# Designing a nanobody against ribosome-binding factor A

The target is ribosome-binding factor A from *Geobacter metallireducens*.

Target sequence: MYKRSDKVAEAIHELVSGLLVKGLKDPRIGFVTITGVKVSDDIRHATIYYTVMGSDEAKKSTLHGLNSSVGFIRKEVSKELRLRFAPELIFKYDESIEYGNRIDQLLKEIGSEEGGND

Starting nanobody, numbered sequentially along the chain: EVQLVESGGGLVQPGGSLRLSCAASGFTFDDYALSWVRQAPGKGLEWVSYINGGVGNTNYADSVKGRFTISRDNSKNTLYLQMNSLRAEDTASYYCARQSYKKVGFDVWGQGTLVTVSS

Co-folded model of the target and the binder:
Amino acid sequence: MYKRSDKVAEAIHELVSGLLVKGLKDPRIGFVTITGVKVSDDIRHATIYYTVMGSDEAKKSTLHGLNSSVGFIRKEVSKELRLRFAPELIFKYDESIEYGNRIDQLLKEIGSEEGGND
Amino acid sequence: EVQLVESGGGLVQPGGSLRLSCAASGFTFDDYALSWVRQAPGKGLEWVSYINGGVGNTNYADSVKGRFTISRDNSKNTLYLQMNSLRAEDTASYYCARQSYKKVGFDVWGQGTLVTVSS
Repeated sequence: MYKRSDKVAEAIHELVSGLLVKGLKDPRIGFVTITGVKVSDDIRHATIYYTVMGSDEAKKSTLHGLNSSVGFIRKEVSKELRLRFAPELIFKYDESIEYGNRIDQLLKEIGSEEGGND
Repeated sequence: EVQLVESGGGLVQPGGSLRLSCAASGFTFDDYALSWVRQAPGKGLEWVSYINGGVGNTNYADSVKGRFTISRDNSKNTLYLQMNSLRAEDTASYYCARQSYKKVGFDVWGQGTLVTVSS
């Protein structure tokens, strides 16, 4: 059974991921991936969890770029989801996922062959 | 039918240059961020560079920053990696990969193109 806040969280996740991939203009935003979204029951607050590929400097730079883009992102969220009030957005780094340049665990294993991979 | 096909790999001397290409088909190229990922012989996968869709923000691993340049030509559905000042450590199979919208990582991979940097 879906709560309204869970459906809004899923929609925000997809929308924000698309905005980031298609390109916010801020050059401080690096390779960011949205890992989850939590929305309050009253749909007034959304916490957007993310991770960044790269160095600690890339993490810091990306946070600054995301924070400067919050106003634009809130506007797009409100518009696309037809919300009367845009939820307050907070970006929080997902401490449970720490990749740097090593992404072996999330990538397709090279030795796992289906249909004669060559 | 979604495909990524890399080309341009080969043998090059240290200090040399190569340009890799990745031809994309079967999806709306502009809507996706793309990366180059490499795998040195006997090693794990290493992310090299990223370019987002549309406007083309880029990011690089520290190991290649200043030497490699990622670019895309959306009119040709092609991703590029210009590799300059090549070193023996850059020897690897280079893969073009499409960022997943749904989870961390990549959902489409090319077959790879081998770059060997050797005297």

All structures and outcomes here are computed by a model, and none is measured in the laboratory.

## Trial 1: N52→V + G53→S

With N52→V + G53→S in CDR2, the nanobody is far less likely to bind, by the model, than the starting design, which remains the baseline. Originally, N52 rests against target G23, and G53 forms a backbone hydrogen bond with target V21. The variant cannot be placed reliably on the target. Such a close backbone approach may leave little room for new or branched side chains, but the two replacements are not tested separately.

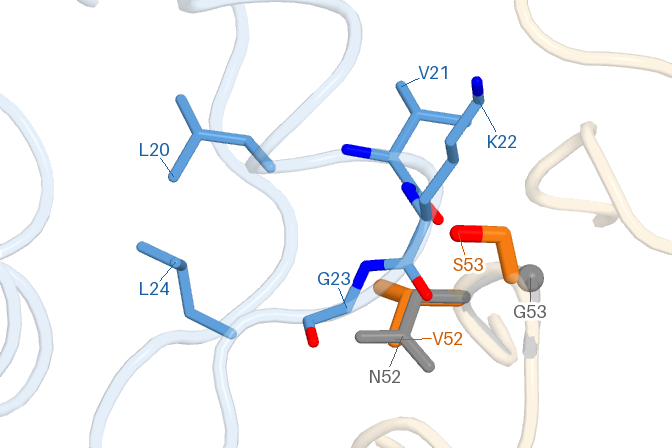
N52→V + G53→S laid onto the baseline pose near target V21, K22 and G23, with old side chains gray, new ones orange and target residues blue. These views use one predicted model apiece and draw its polar contacts as dashes; the text counts only contacts that most of the models share.

## Trial 2: F106→M

The CDR3 replacement F106→M makes predicted binding less likely and is dropped. The phenylalanine ring lies against a hydrophobic group of target residues, F31, I103 and L107, whereas methionine keeps only F31. In this setting, the slimmer, more flexible side chain seems to cover the patch less well.

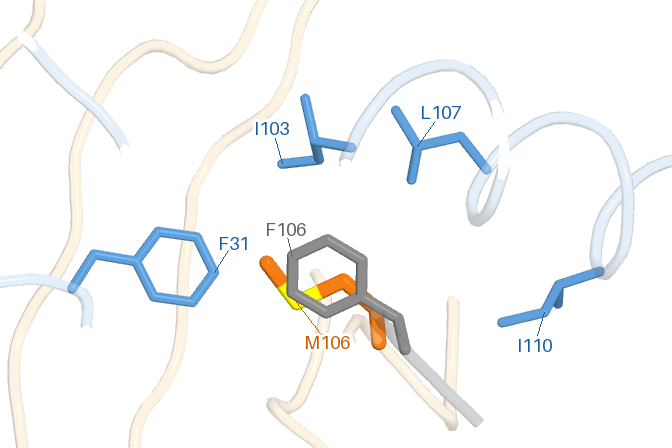
F106→M beside target F31, I103 and L107.

## Trial 3: S35→K + V104→L

Pairing S35→K in CDR1 with V104→L in CDR3 leaves the design far less likely to bind, by the model, so the baseline stands. S35 only grazes target F31, while V104 sits against target T33, Y99 and L106. No dependable arrangement emerges for the variant. Burying a long, charged lysine near F31 could be costly, and leucine could fit the valine site poorly.

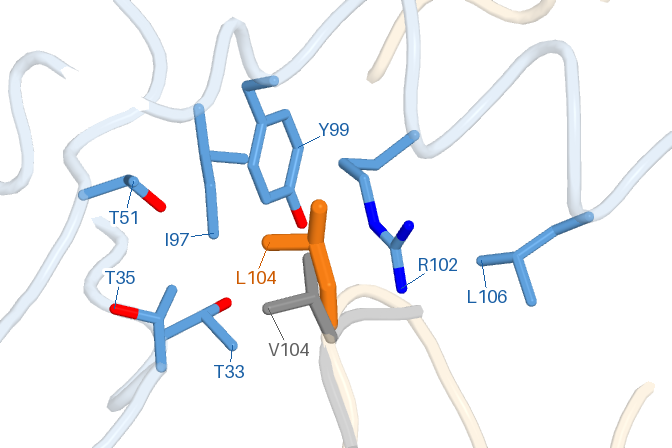
V104→L among target T33, T35, Y99 and L106.

## Trial 4: V55→D

The model rates V55→D, in CDR2, as less likely to bind, and valine stays. V55 leans on target K25, but aspartate only brushes target L24 and K25, and binder A33 loses its contact with target V21. No salt bridge forms despite the nearby lysine. Lysine has a hydrocarbon stem as well as a charge, and that stem may be what suits valine.

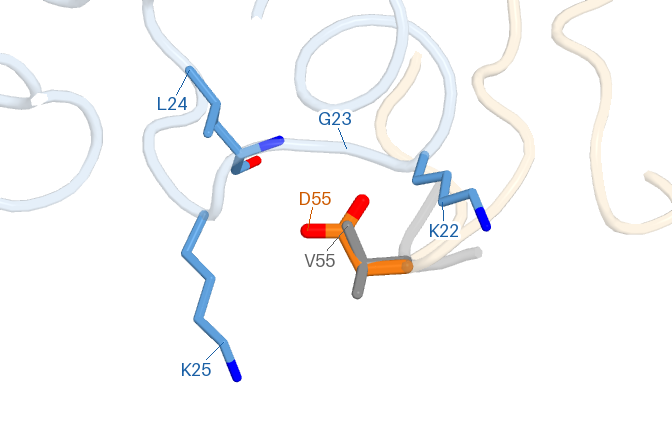
V55→D near target L24 and K25.

## Trial 5: G56→S

G56→S in CDR2 gives a design that is more likely to bind, by the model, and it becomes the baseline. Glycine has no consistent contact here, whereas serine hydrogen bonds to the backbone of target L24. The nanobody also repositions. Its N52 leaves target G23, settles against V21 and bonds to the backbones of L20 and V21, while binder D31 and A33 lose their packing against target K22 and V21, respectively. A small polar residue plausibly helps by satisfying exposed backbone in the target loop.

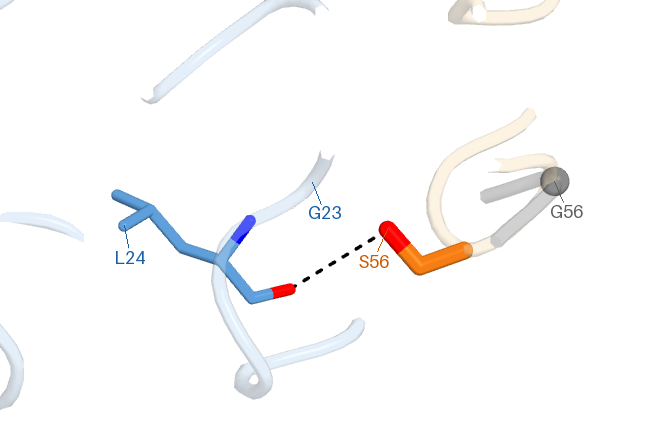
G56→S beside target G23 and L24.

## Trial 6: G54→F + V104→R

After G54→F in CDR2 and V104→R in CDR3, predicted binding is far less likely, and neither is kept. In the baseline, G54 makes a backbone hydrogen bond with target V21, and V104 touches target T33 and Y99. The variant has no trustworthy pose from which to read new contacts. Both replacements add considerable bulk and arginine adds charge, so either could be responsible.

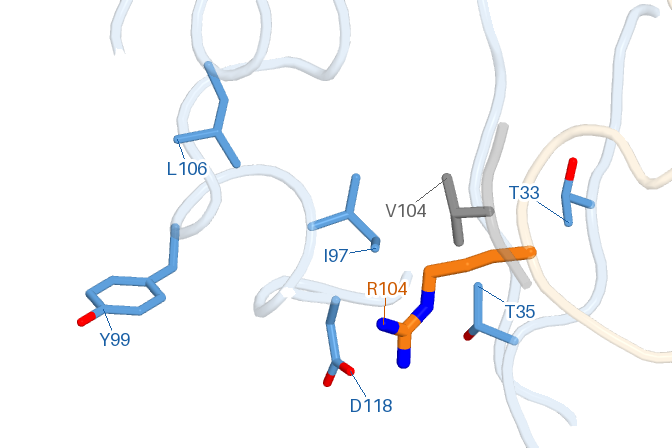
V104→R with target T33, Y99, L106 and D118.

## Trial 7: Y101→L

The CDR3 replacement Y101→L leaves the nanobody about as likely to bind, by the model, and the baseline is unchanged. Tyrosine presses against target V21, which leucine scarcely reaches, while binder G54 gains a backbone hydrogen bond with target K22. Either the ring contributes little or the new bond offsets its loss.

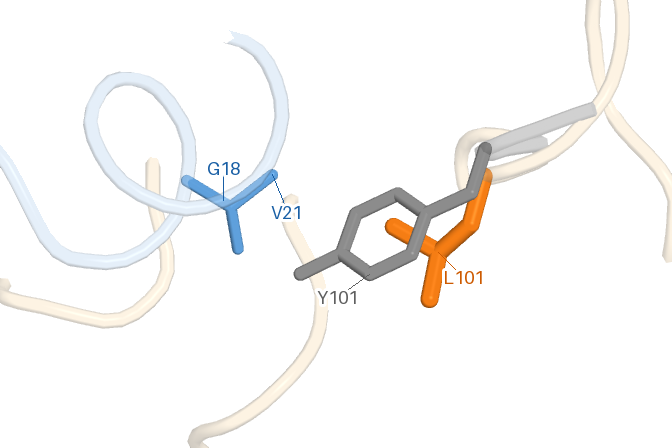
Y101→L near target G18 and V21.

## Trial 8: V104→G

Removing a CDR3 side chain with V104→G lowers the modelled likelihood of binding, so valine is retained. Its packing against target T33 and Y99 gives way to glancing contact with F31 and T33. The pose moves, and binder N52 loses its hold on target V21. Valine probably both fills space and restrains the loop, which glycine would leave more flexible.

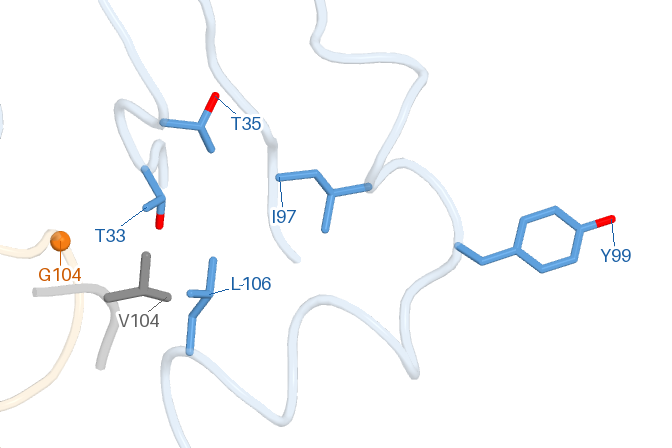
V104→G among target T33, T35, Y99 and L106.

## Trial 9: Y50→R

By the model, Y50→R in CDR2 is less likely to bind, and it is set aside. Tyrosine covers target G30 and F31. Arginine still meets F31 and bonds to the backbone of target L20, but gives up G30. Binder N52 loses its bonds to target L20 and V21 and moves against K22, while binder D31 and A33 regain their earlier packing. These gains apparently do not compensate, which suggests that an aromatic face suits position 50.

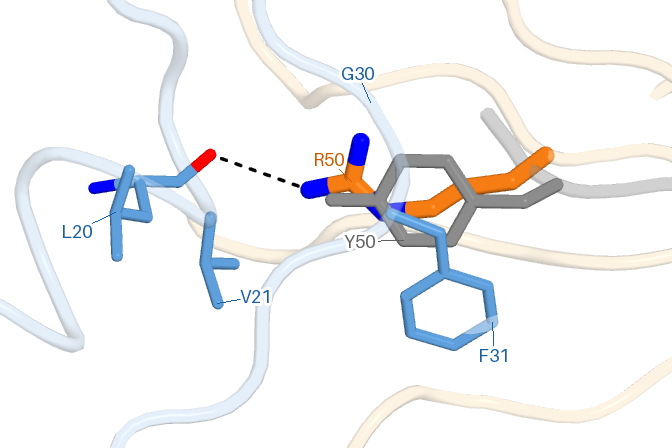
Y50→R beside target L20, G30 and F31.

## Trial 10: S56→G + Q99→L

The pair S56→G + Q99→L, in CDR2 and CDR3, makes binding far less likely in the model and is discarded. Glycine forfeits the serine's bond to target L24. Leucine preserves the contact of Q99 with target F31, but cannot reproduce its hydrogen bonds to target T33 and the V32 backbone. As the nanobody shifts, its N52 also loses its bonds to target L20 and V21. Lost polar anchors are a likely cause, although the share due to position 99 is unknown.

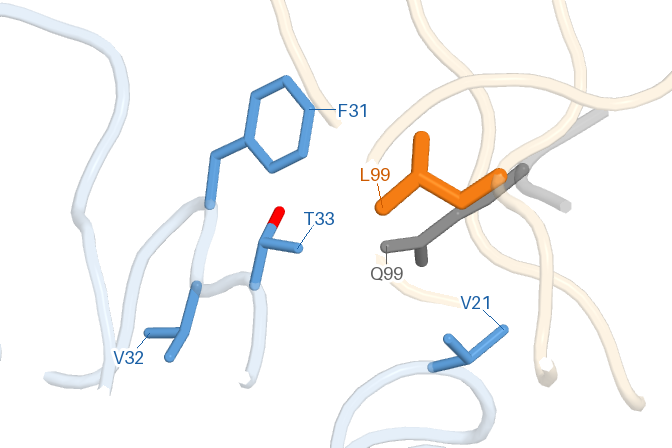
Q99→L with target F31, V32 and T33.

## Trial 11: N57→S + Y101→R

Combining N57→S in CDR2 with Y101→R in CDR3 makes the nanobody more likely to bind, by the model, and both enter the baseline. N57 bonds to the backbones of target D26 and I29. The shorter serine bonds to those of P27 and I29, and rests against P27. Arginine keeps the tyrosine's contact with target V21 and extends to G18.

Binder Y32 and A33 also close in on target V21, while N52 releases target L20 and V21. The benefit could come from either replacement or from this wider adjustment.

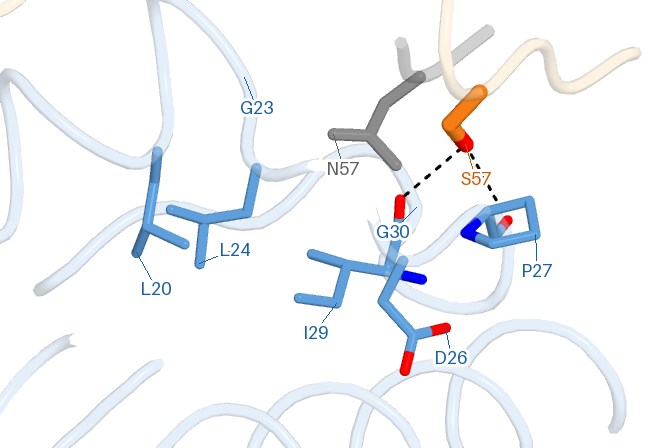
N57→S near target D26, P27 and I29.

## Trial 12: G54→E

Predicted binding becomes more likely with G54→E in CDR2, which is carried forward. Glutamate retains the glycine's backbone hydrogen bond with target K22, and adds packing against K22 and G23 and a salt bridge to K22. The pose adjusts, costing binder S57 its bond to target P27. Unlike the aspartate tried at position 55, this acid pairs with a lysine, which probably explains the gain.

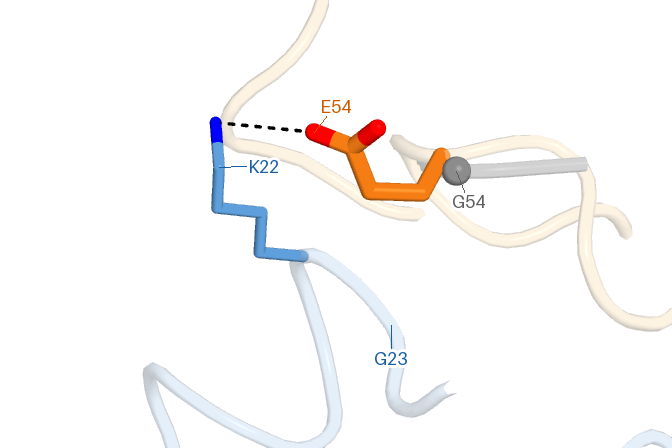
G54→E beside target K22 and G23.

## Trial 13: Y50→T

A nanobody carrying Y50→T in CDR2 is far less likely to bind, according to the model, and the baseline holds. The tyrosine ring lies over target G30 and F31, and without it the model finds no convincing placement. Threonine also has a hydroxyl but is much shorter. Together with the arginine result, this points to a need for a broad ring.

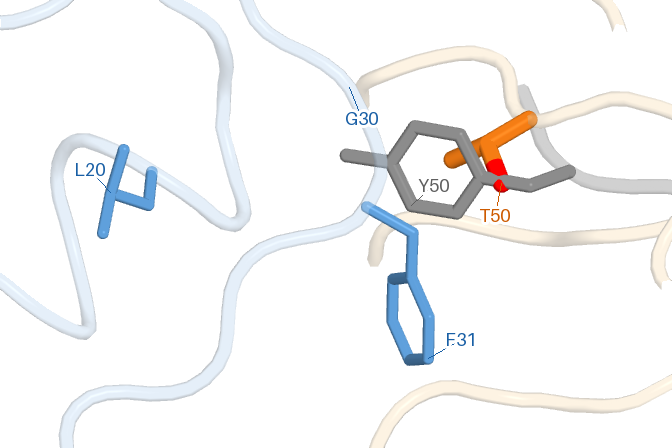
Y50→T near target L20, G30 and F31.

## Trial 14: S56→G + V104→I

The model judges S56→G + V104→I, in CDR2 and CDR3, far less likely to bind, so both are left behind. Isoleucine keeps the valine's contacts with target T33 and T35 and adds L106. Glycine, however, loses the bond to target L24 and the packing against K25. Binder S57 also loses its bond to target I29, and R101 its contact with target G18. A loosened CDR2 would agree with trials 5 and 10, though isoleucine may contribute to the decline.

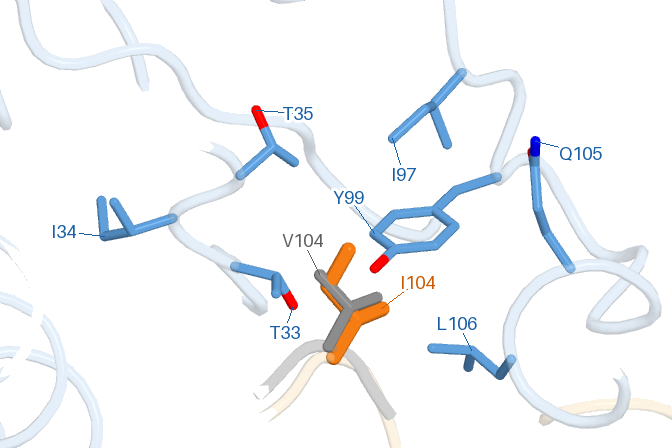
V104→I among target T33, T35 and L106.

## Trial 15: Y50→W + F106→M

With Y50→W in CDR2 and F106→M in CDR3, the design is more likely to bind, by the model, and takes over as the baseline. Tryptophan covers target G30 and F31 as tyrosine does, but with a larger ring system. Methionine keeps target F31 and exchanges target L106 for L107. Hydrogen bonds also appear from binder D30, S57 and R101 to target K22, P27 and G18, respectively.

F106→M alone is unfavorable in trial 2. Tryptophan may outweigh that cost, or methionine may fit better in an interface that has since changed.

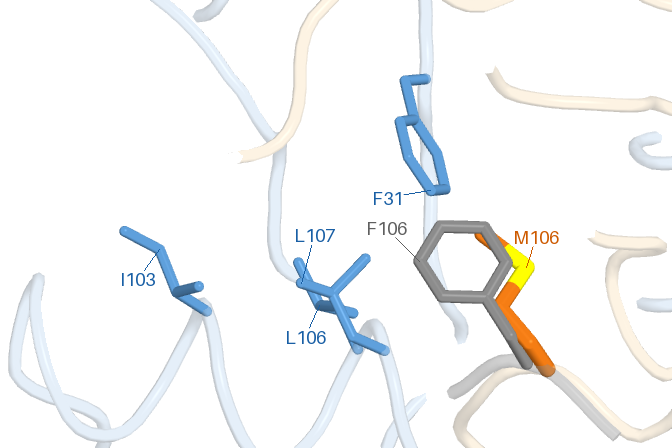
F106→M with target F31, I103, L106 and L107.

## Trial 16: G53→D

G53→D in CDR2 leaves the nanobody far less likely to bind in the prediction, and glycine stays. G53 bonds backbone to backbone with target V21 and K22, whereas the aspartate variant cannot be positioned with confidence. Even with a lysine nearby, there seems to be no room for the acid, or the loop may need a conformation that favors glycine. Either reading also fits trial 1.

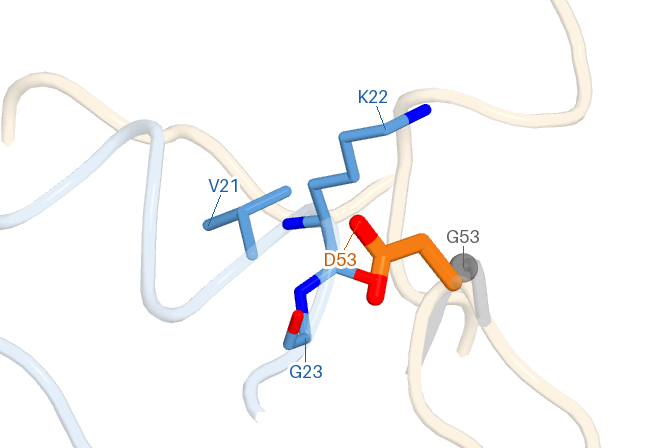
G53→D laid onto the baseline pose beside target V21, K22 and G23.

## Trial 17: N52→S + M106→F

Making N52→S in CDR2 together with M106→F in CDR3 renders binding less likely, by the model, and neither is adopted. N52 sits against target G23, while serine only skims the target from L20 to G23. Phenylalanine holds target F31 but lacks the methionine's contact with L107. In the shifted pose, binder V37 also loses target L107, and D30 loses its bond to target K22, although binder V55 gains contact with K22 and G23. Both replaced sites lose packing, so neither can be singled out.

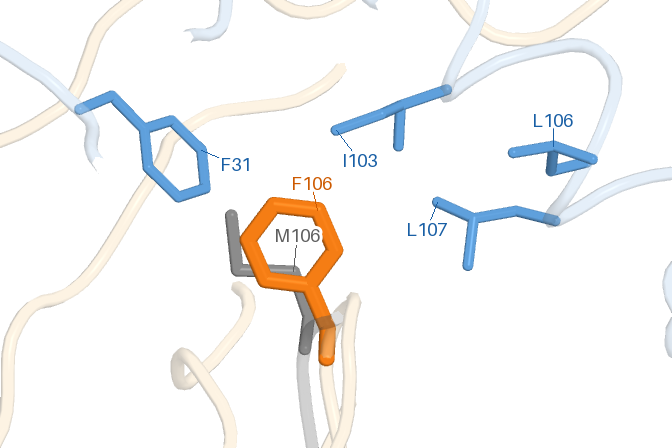
M106→F beside target F31, L106 and L107.

## What this target wants from a binder

The best design is that of trial 15, which carries Y50→W + G54→E + G56→S + N57→S + Y101→R + F106→M. By the model, it is far more likely to bind than the starting nanobody.

Final sequence: EVQLVESGGGLVQPGGSLRLSCAASGFTFDDYALSWVRQAPGKGLEWVSWINGEVSSTNYADSVKGRFTISRDNSKNTLYLQMNSLRAEDTASYYCARQSRKKVGMDVWGQGTLVTVSS

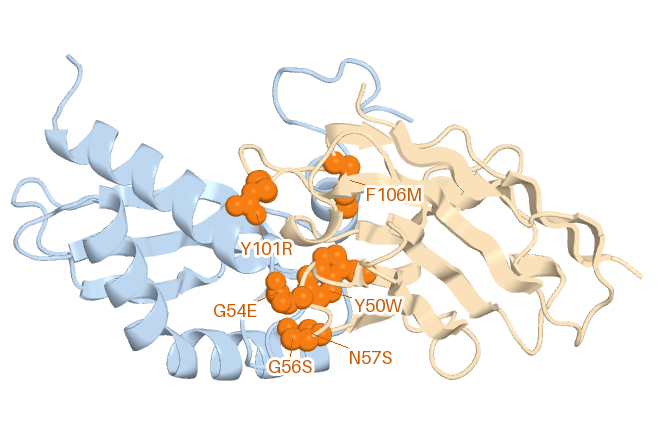
The final complex, with the target pale blue, the binder pale orange and the side chains that differ from the start as orange spheres.

Along the target stretch from V21 to I29, the predictions favor a CDR2 that fits closely and hydrogen bonds to the backbone. That means glycine at binder position 53, glutamate at 54 to pair with target K22, and serine at 56 to reach target L24. Each is supported by a single replacement, as is valine over aspartate at 55. The evidence for asparagine at 52 and serine at 57 comes only from paired changes, as does that for arginine at 101 in CDR3.

Around target F31 and L107, the predictions favor hydrophobic cover. Binder position 50 does best with a large aromatic ring, and 106 holds a nonpolar side chain, with methionine appearing in the best design alongside W50. Framework residues V37, L45, W47 and W109 complete this surface, though none is varied. In CDR3, glutamine at 99 bonds to the target strand at V32, and compact valine at 104 lies against target T33, T35 and L106.

The predictions argue against adding a side chain at binder position 53, removing the ring at 50, or putting glycine at 56 or 104. Larger residues at 104 and leucine at 99 also deserve caution, although they are seen only in pairs. An added acid is favored where it forms a salt bridge and preserves the backbone contacts, and being near a target lysine is not enough.